The binder covered a mixed surface on prostaglandin E synthase 3: a loop bearing a proline and two arginines, a hydrophobic patch built around a phenylalanine and a tryptophan, and a run of acidic residues. It met this surface mainly with its first two helices and the loop between them.

Target sequence: MQPASAKWYDRRDYVFIEFCVEDSKDVNVNFEKLTFSCLRGSDNFKHLNEIDLFHCIDSNDCKHKRTDRSIFCCLRKGESGQSWPRLTKERAKLNWLSVDFNNWKDWEDDSDEDMSNFDHFSEDSQNSDDEKMPDLE

Starting binder: SRLYEIRSQIRAWTIALAEGLMPLNIPIKMLRRKVERARSFAELEFILDNVKYYIREYRISEYYSRKTIEVLEIAAAERRKRLANQ

Here is the predicted structure of the unmutated complex.
């Protein structure tokens, strides 16, 4: 198995990671120790990434969302306003990891739509129709 | 605080310069934007002092140091004019 390709950037309160796996299955993200695993949809090849993060996160306030093209992770920083120079604690170049240059910016240029445009976690995560959801079981 | 965030971003962008983590023009552009947005003479000097400190701390090459300082001093001269006129 090998790591999936990923790209990342940070914001004032969050770190964003995109794992670039199409049609992924069996996605598992462990925010306590950042690990990502999945099956690649085309051939069930197993991906595993183990990431020792540069700074602390609040693992209880992290999210991920799978799409047909990738898996997006939103990590809540343990300290707001603490900028990350790289994703990993170690200063090693990882051939599977790159900076998302189009999203690398000064936080004063940051508008609120980064969370909304990127992942939609806040809009559709809970439609509050669980009373209508017959999965009462 | 604002000053804490400024220093934290300056440090991270200076590390990115020193370690070649991204194209050179990106961290230099970010540092320039901080200078252009300084809200006071004191904040402007804080930004410039921290950039110079981290350039030494992380031993950025002479080429990158000179290029960075040239860009920032041009932006600082313009920002000082604007701050003086408000």
């Amino acid at each position: 198995m090998q790591p999936a390709s990923a790209k990342w950037y940070d914001r004032r309160d969050y770190v964003f990671i995109e794992f670039c796996v199409e049609d992924s299955k069996d996605v598992n993200v462990n925010f306590e120790k950042l690990t990502f695993s999945c099956l690649r949809g085309s051939d069930n090849f197993k991906h595993l990434n183990e990431i020792d993060l540069f700074h602390c996160i609040d693992s209880n306030d992290c999210k991920h969302k799978r799409t047909d093209r990738s898996i997006f992770c939103c990590l809540r920083k343990g300290e707001s306003g603490q900028s990350w120079p790289r994703l990993t604690k170690e200063r090693a170049k990882l051939n599977w990891l790159s900076v998302d240059f189009n999203n690398w910016k000064d936080w004063e240029d940051d508008s609120d739509e980064d969370m909304s445009n990127f992942d939609h976690f806040s809009e559709d995560s809970q439609n509050s129709d669980d009373e209508k959801m017959p999965d009462l079981e | 605080s604002r000053l804490y965030e400024i220093r934290s971003q300056i440090r991270a962008w200076t590390i990115a310069l020193a370690e070649g983590l991204m194209p050179l023009n990106i961290p230099i552009k970010m540092l320039r934007r901080k200078v252009e947005r300084a809200r006071s003479f004191a904040e402007l000097e804080f930004i410039l002092d921290n950039v110079k400190y981290y350039i030494r701390e992380y031993r950025i090459s002479e080429y990158y140091s000179r290029k960075t300082i040239e860009v920032l001093e041009i932006a600082a001269a313009e920002r000082r004019k604007r701050l003086a006129n408000q």

None of these binders was made or assayed; all structures and outcomes were computed. Each candidate was built on the best design so far, the incumbent, and compared with it.

## Candidate 1: first loop and helix 2

Pro23Trp, Met30Tyr and Arg37Lys left predicted affinity about level, so the starting design stayed. Trp23 lay against target Phe101, as proline had. Tyr30 added a hydrogen bond to the target's Trp104 backbone but lost Asp106, while Lys37 kept only the salt bridge to target Asp109. Gains and losses may have cancelled.

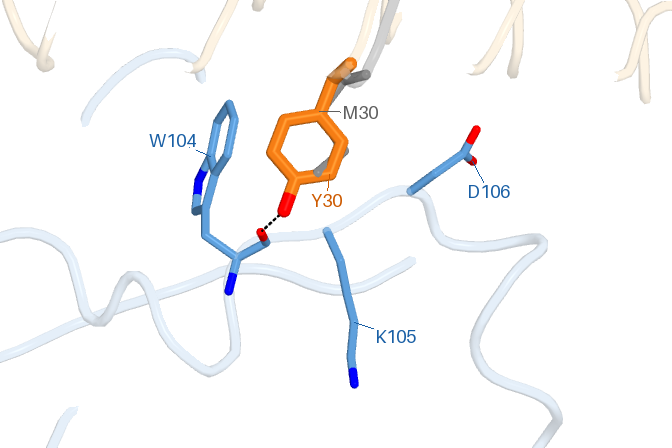
Met30Tyr is shown with the old side chain gray, the new one orange, and target Trp104, Lys105 and Asp106 blue. Only one of the repeated predictions is pictured each time, with dashes for its possible hydrogen bonds; a bond that most other predictions lack is treated as absent in the text.

## Candidate 2: helices 1 and 2

With Thr14Ile, Ala16Ser and Met30Phe, predicted affinity rose, giving a new incumbent. Of these positions, only 30 steadily touched the target, keeping its Trp104 and Lys105 contacts but losing Asp106. An aromatic ring may suit that spot, though its contribution was not isolated.

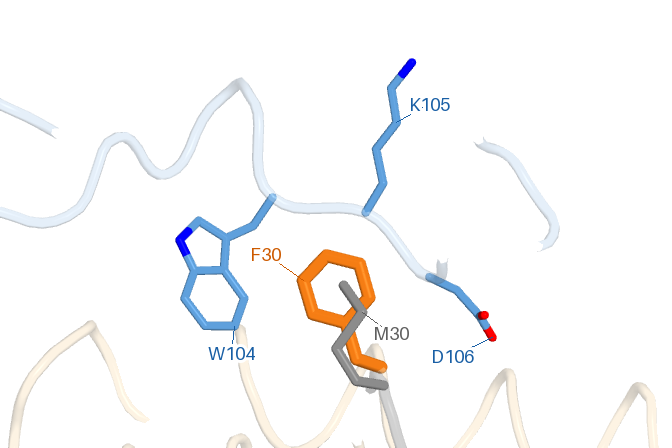
Met30Phe beside target Trp104, Lys105 and Asp106.

## Candidate 3: position 68

Thr68Ile was predicted to strengthen binding and was kept. Neither side chain made steady target contact from helix 4, but new contacts appeared elsewhere, including a hydrogen bond from binder Ser16 to the target's Pro85 backbone. The more hydrophobic isoleucine perhaps steadied the binder's fold.

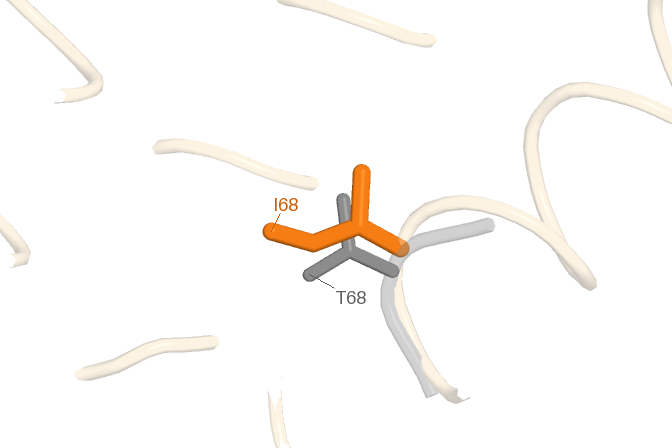
Thr68Ile, with no target residue close enough to draw.

## Candidate 4: along helix 1

Tyr4Lys, Ala12Gly and Ile15Met came out behind in the prediction. Lys4 lost tyrosine's contacts with target Glu79 and Gly81, and Gly12, lacking alanine's methyl group, only grazed target Ser83 and Pro85. Met15 reached target Phe54 as well as Pro85, apparently without compensating.

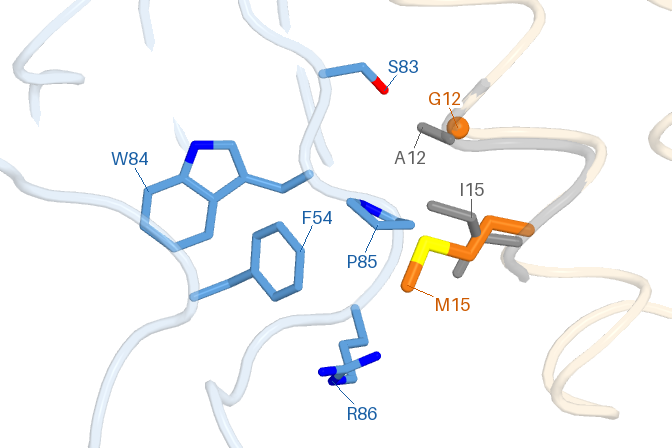
Ala12Gly and Ile15Met near target Phe54, Ser83 and Pro85.

## Candidate 5: position 34

Lys34Phe made predicted affinity fall sharply. The helix 2 lysine had rested against target Asp106 and formed a salt bridge with it. Phenylalanine, with no charge to offer a carboxylate, found no lasting contact.

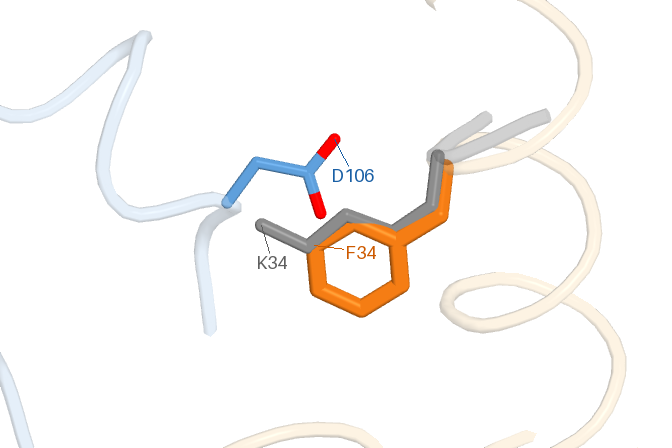
Lys34Phe beside target Asp106.

## Candidate 6: three helices

Trp13Met, Lys29Arg and Ile47Val made the modelled interaction stronger and were carried forward. Met13 preserved tryptophan's packing against target Trp104 with less bulk. Arg29 donated a hydrogen bond to the target's Phe101 backbone, where lysine had no steady partner, and position 47 stayed off the interface. Binder Gln9 also gained a bond to the target's Lys105 backbone. No single mutation could take the credit.

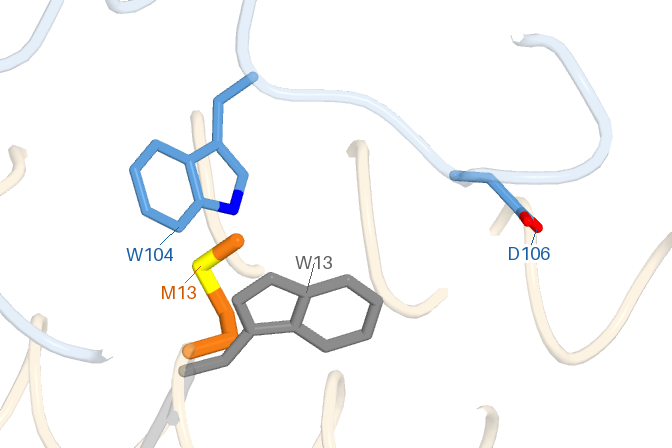
Trp13Met near target Trp104 and Asp106.

## Candidate 7: position 62

Glu62Ser made little difference to predicted binding and was not kept. Neither residue engaged the target from this site on helix 4.

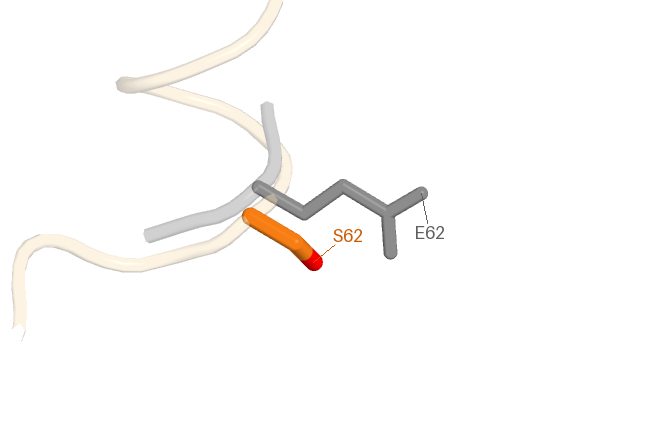
Glu62Ser, with no target residue in drawing range.

## Candidate 8: positions 4, 8 and 29

Tyr4Phe, Ser8Glu and Arg29Lys were expected to reduce affinity. Position 4 remained marginal, and Glu8 kept serine's hydrogen bond to the target's Ser83 backbone. However, Lys29 lost the bond to target Phe101, and binder Gln9 lost those to target Lys105 and Trp107. This thinner network of backbone bonds may explain the decline.

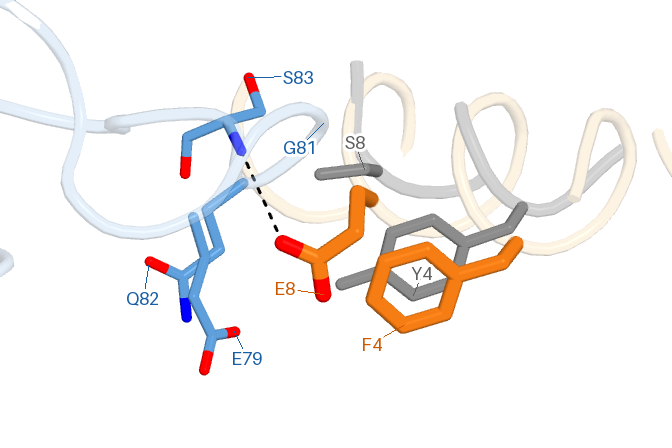
Ser8Glu and Tyr4Phe near target Glu79, Gly81, Gln82 and Ser83.

## Candidate 9: position 34 revisited

Lys34Tyr was predicted to weaken binding greatly. Tyrosine still leaned on target Asp106 but could not replace the salt bridge. Together with the phenylalanine result, this suggested that the site needed charge more than bulk.

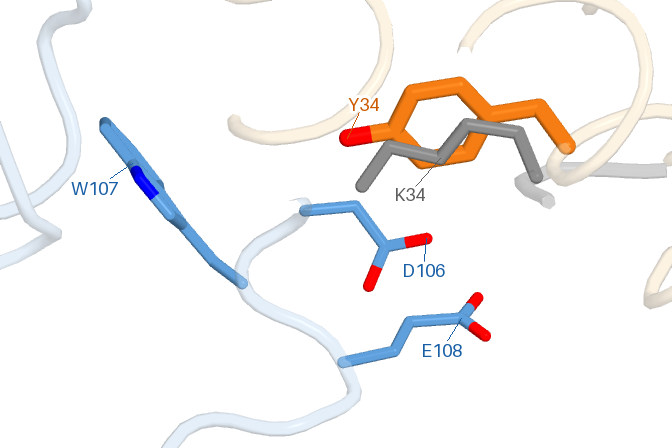
Lys34Tyr beside target Asp106, Trp107 and Glu108.

## Candidate 10: positions 13, 27 and 30

After Met13Trp, Pro27Ala and Phe30Arg, predicted affinity fell. Trp13 added contact with target Asp106, and position 27 still had no steady partner. Arg30 hydrogen-bonded to the backbone of target Phe101 and Trp104 but gave up phenylalanine's packing against Trp104 and Asp106. Binder Ser16 and Arg29 also lost their hydrogen bonds, so the new polar contacts came at a price.

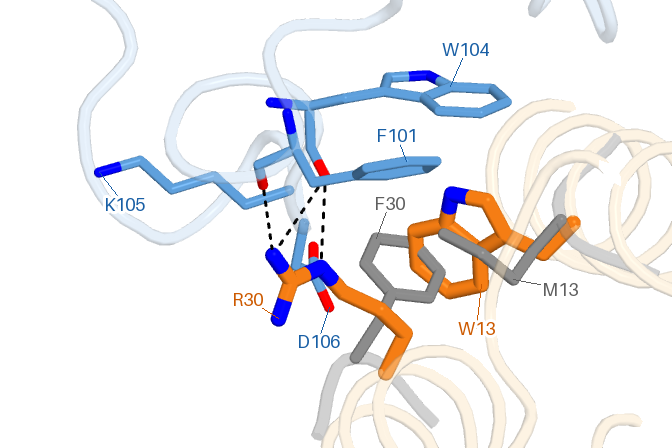
Phe30Arg and Met13Trp near target Phe101, Trp104, Lys105 and Asp106.

## Candidate 11: position 79

Arg79Gln roughly tied in the prediction, and the incumbent stood. This helix 4 position had no steady target contact with or without its charge.

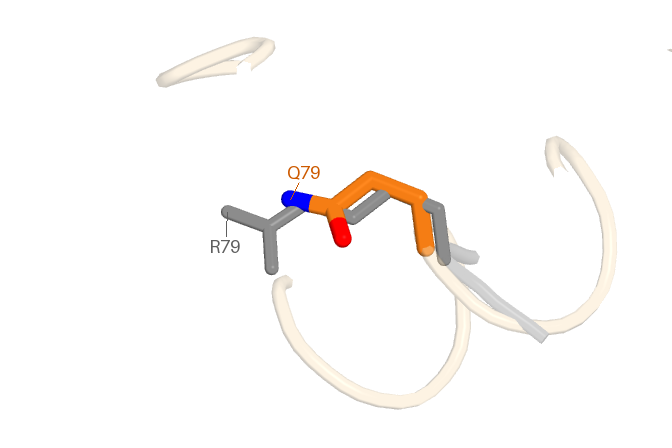
Arg79Gln, with no target residue near enough to show.

## Candidate 12: positions 2, 15 and 19

Arg2Ile, Ile15Leu and Glu19Leu made the modelled interaction far weaker. The candidate could not be placed reliably, so its contacts were unknown. Previously, Ile15 had touched target Pro85, Arg2 had paired with target Glu108, and Glu19 with target Arg86 and Arg91. Removing both charges from helix 1 was a plausible cause.

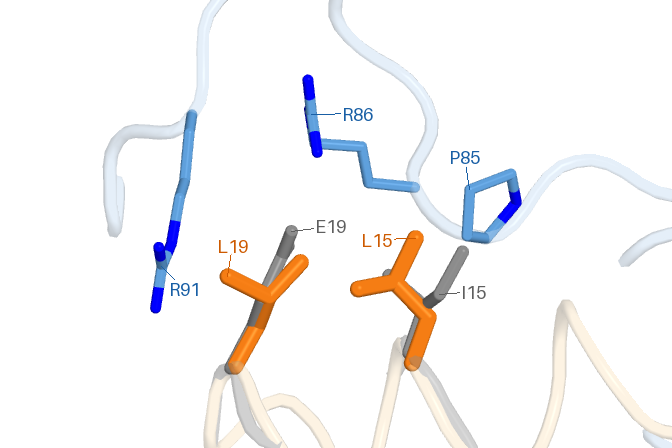
Glu19Leu and Ile15Leu, laid onto the incumbent's pose, near target Pro85, Arg86 and Arg91.

## Candidate 13: helix 1 into the loop

Ile15Val, Glu19Ser and Leu21Trp were predicted to weaken binding. Val15 still met target Pro85, and Trp21 spread beyond leucine's partner, target Arg86, to Lys93, Leu97 and Val99. The short, neutral Ser19 lost both salt bridges, however, which probably outweighed the extra packing.

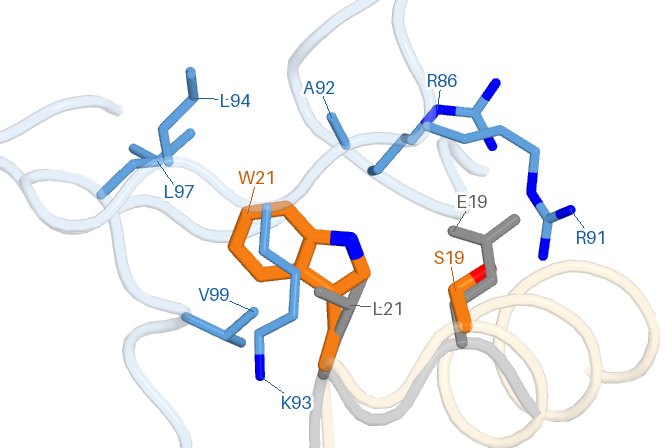
Leu21Trp and Glu19Ser near target Arg86, Arg91, Lys93, Leu97 and Val99.

## Candidate 14: positions 14, 30 and 52

Ile14Thr, Phe30Arg and Lys52Glu came out far behind in the prediction. Arg30 lost target Asp106 but bonded to the backbone of target Trp104 and Lys105, while binder Gln9 and Ser16 lost their hydrogen bonds. Arginine may again have disturbed the surrounding interface, although positions 14 and 52, without steady target contacts, could have acted through the fold.

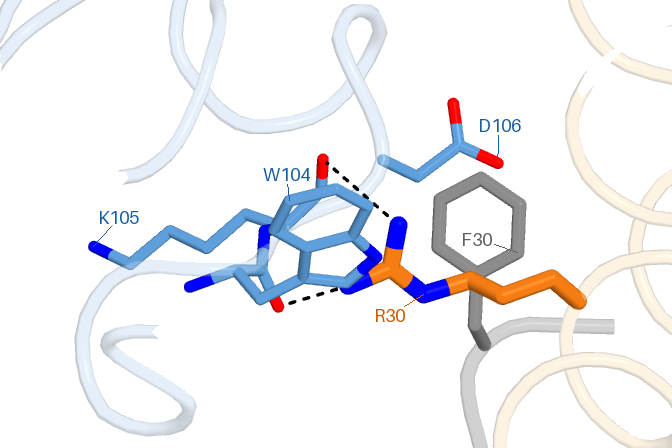
Phe30Arg beside target Trp104, Lys105 and Asp106.

## Candidate 15: helices 2 and 4

Arg29Lys, Phe30Met and Ala77Lys left expected affinity essentially unchanged and were not adopted. Met30 covered target Trp104, Lys105 and Asp106 as phenylalanine had, and position 77 stayed off the interface. Lys29 again lost the bond to target Phe101, suggesting that neither this bond nor a ring at position 30 was essential.

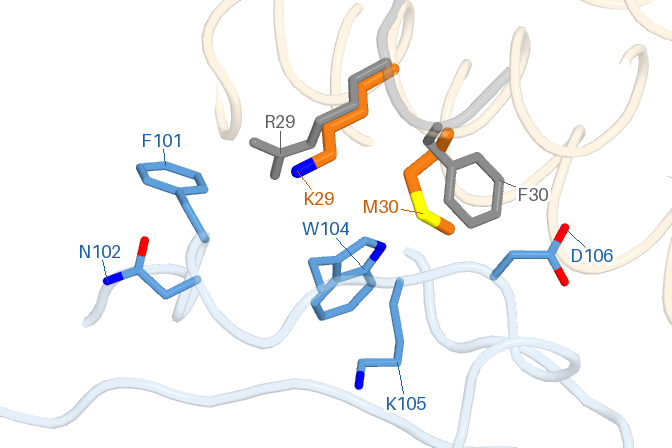
Phe30Met and Arg29Lys near target Phe101, Trp104, Lys105 and Asp106.

## Candidate 16: helices 2, 3 and 4

Pro27Ala, Ile55Leu and Glu73Met were expected to enhance affinity, and this candidate became the incumbent. None of these positions steadily touched the target before or after, so contacts did not explain the gain. Alanine and leucine generally suit helices better than proline and isoleucine, which may have helped.

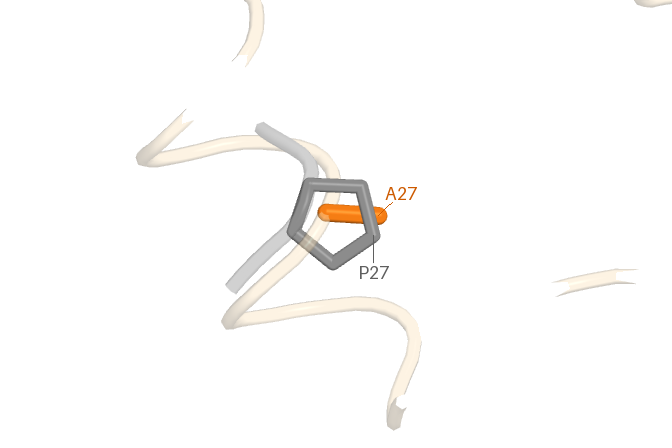
Pro27Ala, with no target residue close enough to draw.

## Candidate 17: positions 16, 23 and 33

With Ser16Val, Pro23Gly and Arg33Gln, predicted affinity fell steeply. Val16 touched target Pro85 but lacked the hydroxyl that had bonded to its backbone. Gly23 lost proline's contact with target Phe101 and may have loosened the binder's loop, while neutral Gln33 lost the salt bridge to target Asp109. Any of these could have contributed.

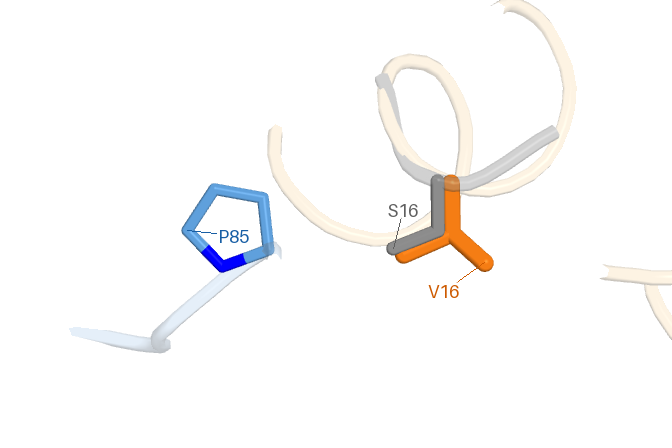
Ser16Val beside target Pro85.

## Candidate 18: positions 2, 21 and 37

Arg2Pro, Leu21Tyr and Arg37Leu left the modelled interaction about as strong, so the incumbent remained. Salt bridges from the two arginines to target Glu108 and Asp109 disappeared, while Tyr21 kept leucine's contact with target Arg86 and added a hydrogen bond to the target's Ala92 backbone. Either that bond compensated, or those bridges mattered little.

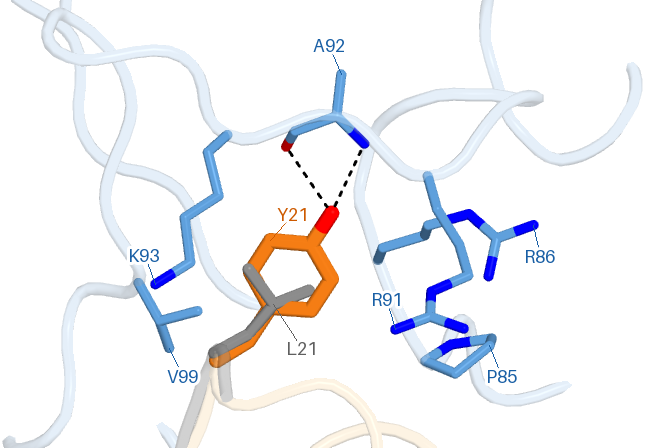
Leu21Tyr near target Arg86, Ala92, Lys93 and Val99.

## Candidate 19: positions 4, 12 and 22

Tyr4Thr, Ala12Glu and Met22Ile were expected to reduce affinity severely, and no dependable binding pose emerged. Tyr4 had only brushed the target, but Ala12 had fitted against its Ser83 and Pro85, and Met22 against its Val99, Phe101 and Trp104. Glutamate may have crowded the former site, and branched isoleucine may have fitted the latter poorly.

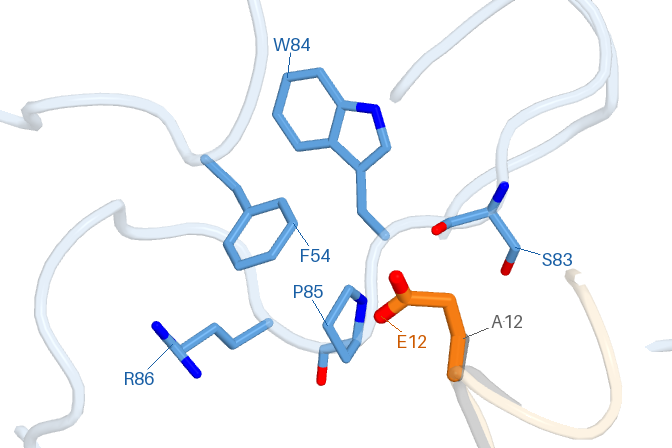
Ala12Glu, laid onto the incumbent's pose, near target Phe54, Ser83 and Pro85.

## What the predictions favored

Candidate 16 was the best overall, far ahead of the start in predicted binding. It combined its own mutations with those of candidates 2, 3 and 6.

Final binder: SRLYEIRSQIRAMIISLAEGLMPLNIAIRFLRRKVERARSFAELEFVLDNVKYYLREYRISEYYSRKIIEVLMIAAAERRKRLANQ

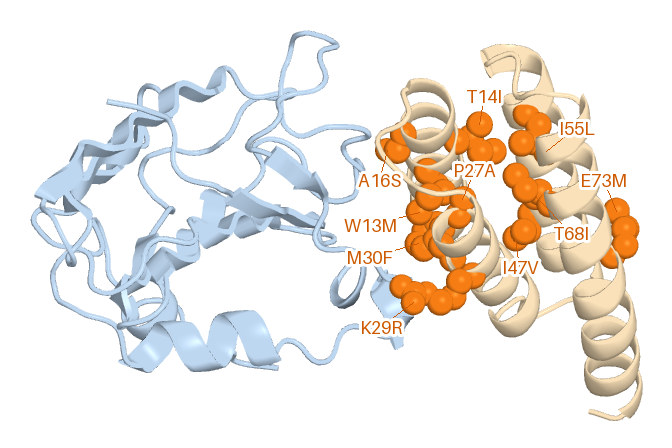
The final complex, with the target pale blue, the binder pale orange and side chains that differ from the start as orange spheres.

The predictions favored matching charges at particular sites. The clearest was binder Lys34 opposite target Asp106, where both aromatic replacements were costly on their own. Combined mutations also supported Glu19 against target Arg86 and Arg91 and, less firmly, Arg33 against target Asp109. Binder Arg2 and Arg37 appeared more replaceable.

Around target Pro85, the preferred design used small residues, Ala12 and the hydrogen-bonding Ser16, beside Ile15. It covered target Phe101 and Trp104 with nonpolar Met13, Met22, Pro23, Ile26 and Phe30, although methionine or tyrosine also seemed tolerable at position 30. Gln9 and Arg29 bonded to the target's backbone. Positions away from the interface mattered too, as Thr68Ile showed.

Candidates fared worse when they removed the charge at binder position 19 or 34, put arginine at 30, or replaced Ala12 with glycine or glutamate, though only position 34 was tested alone. Overall, the predictions favored keeping the key salt bridges, small side chains beside the target's proline, and nonpolar cover over its aromatic patch.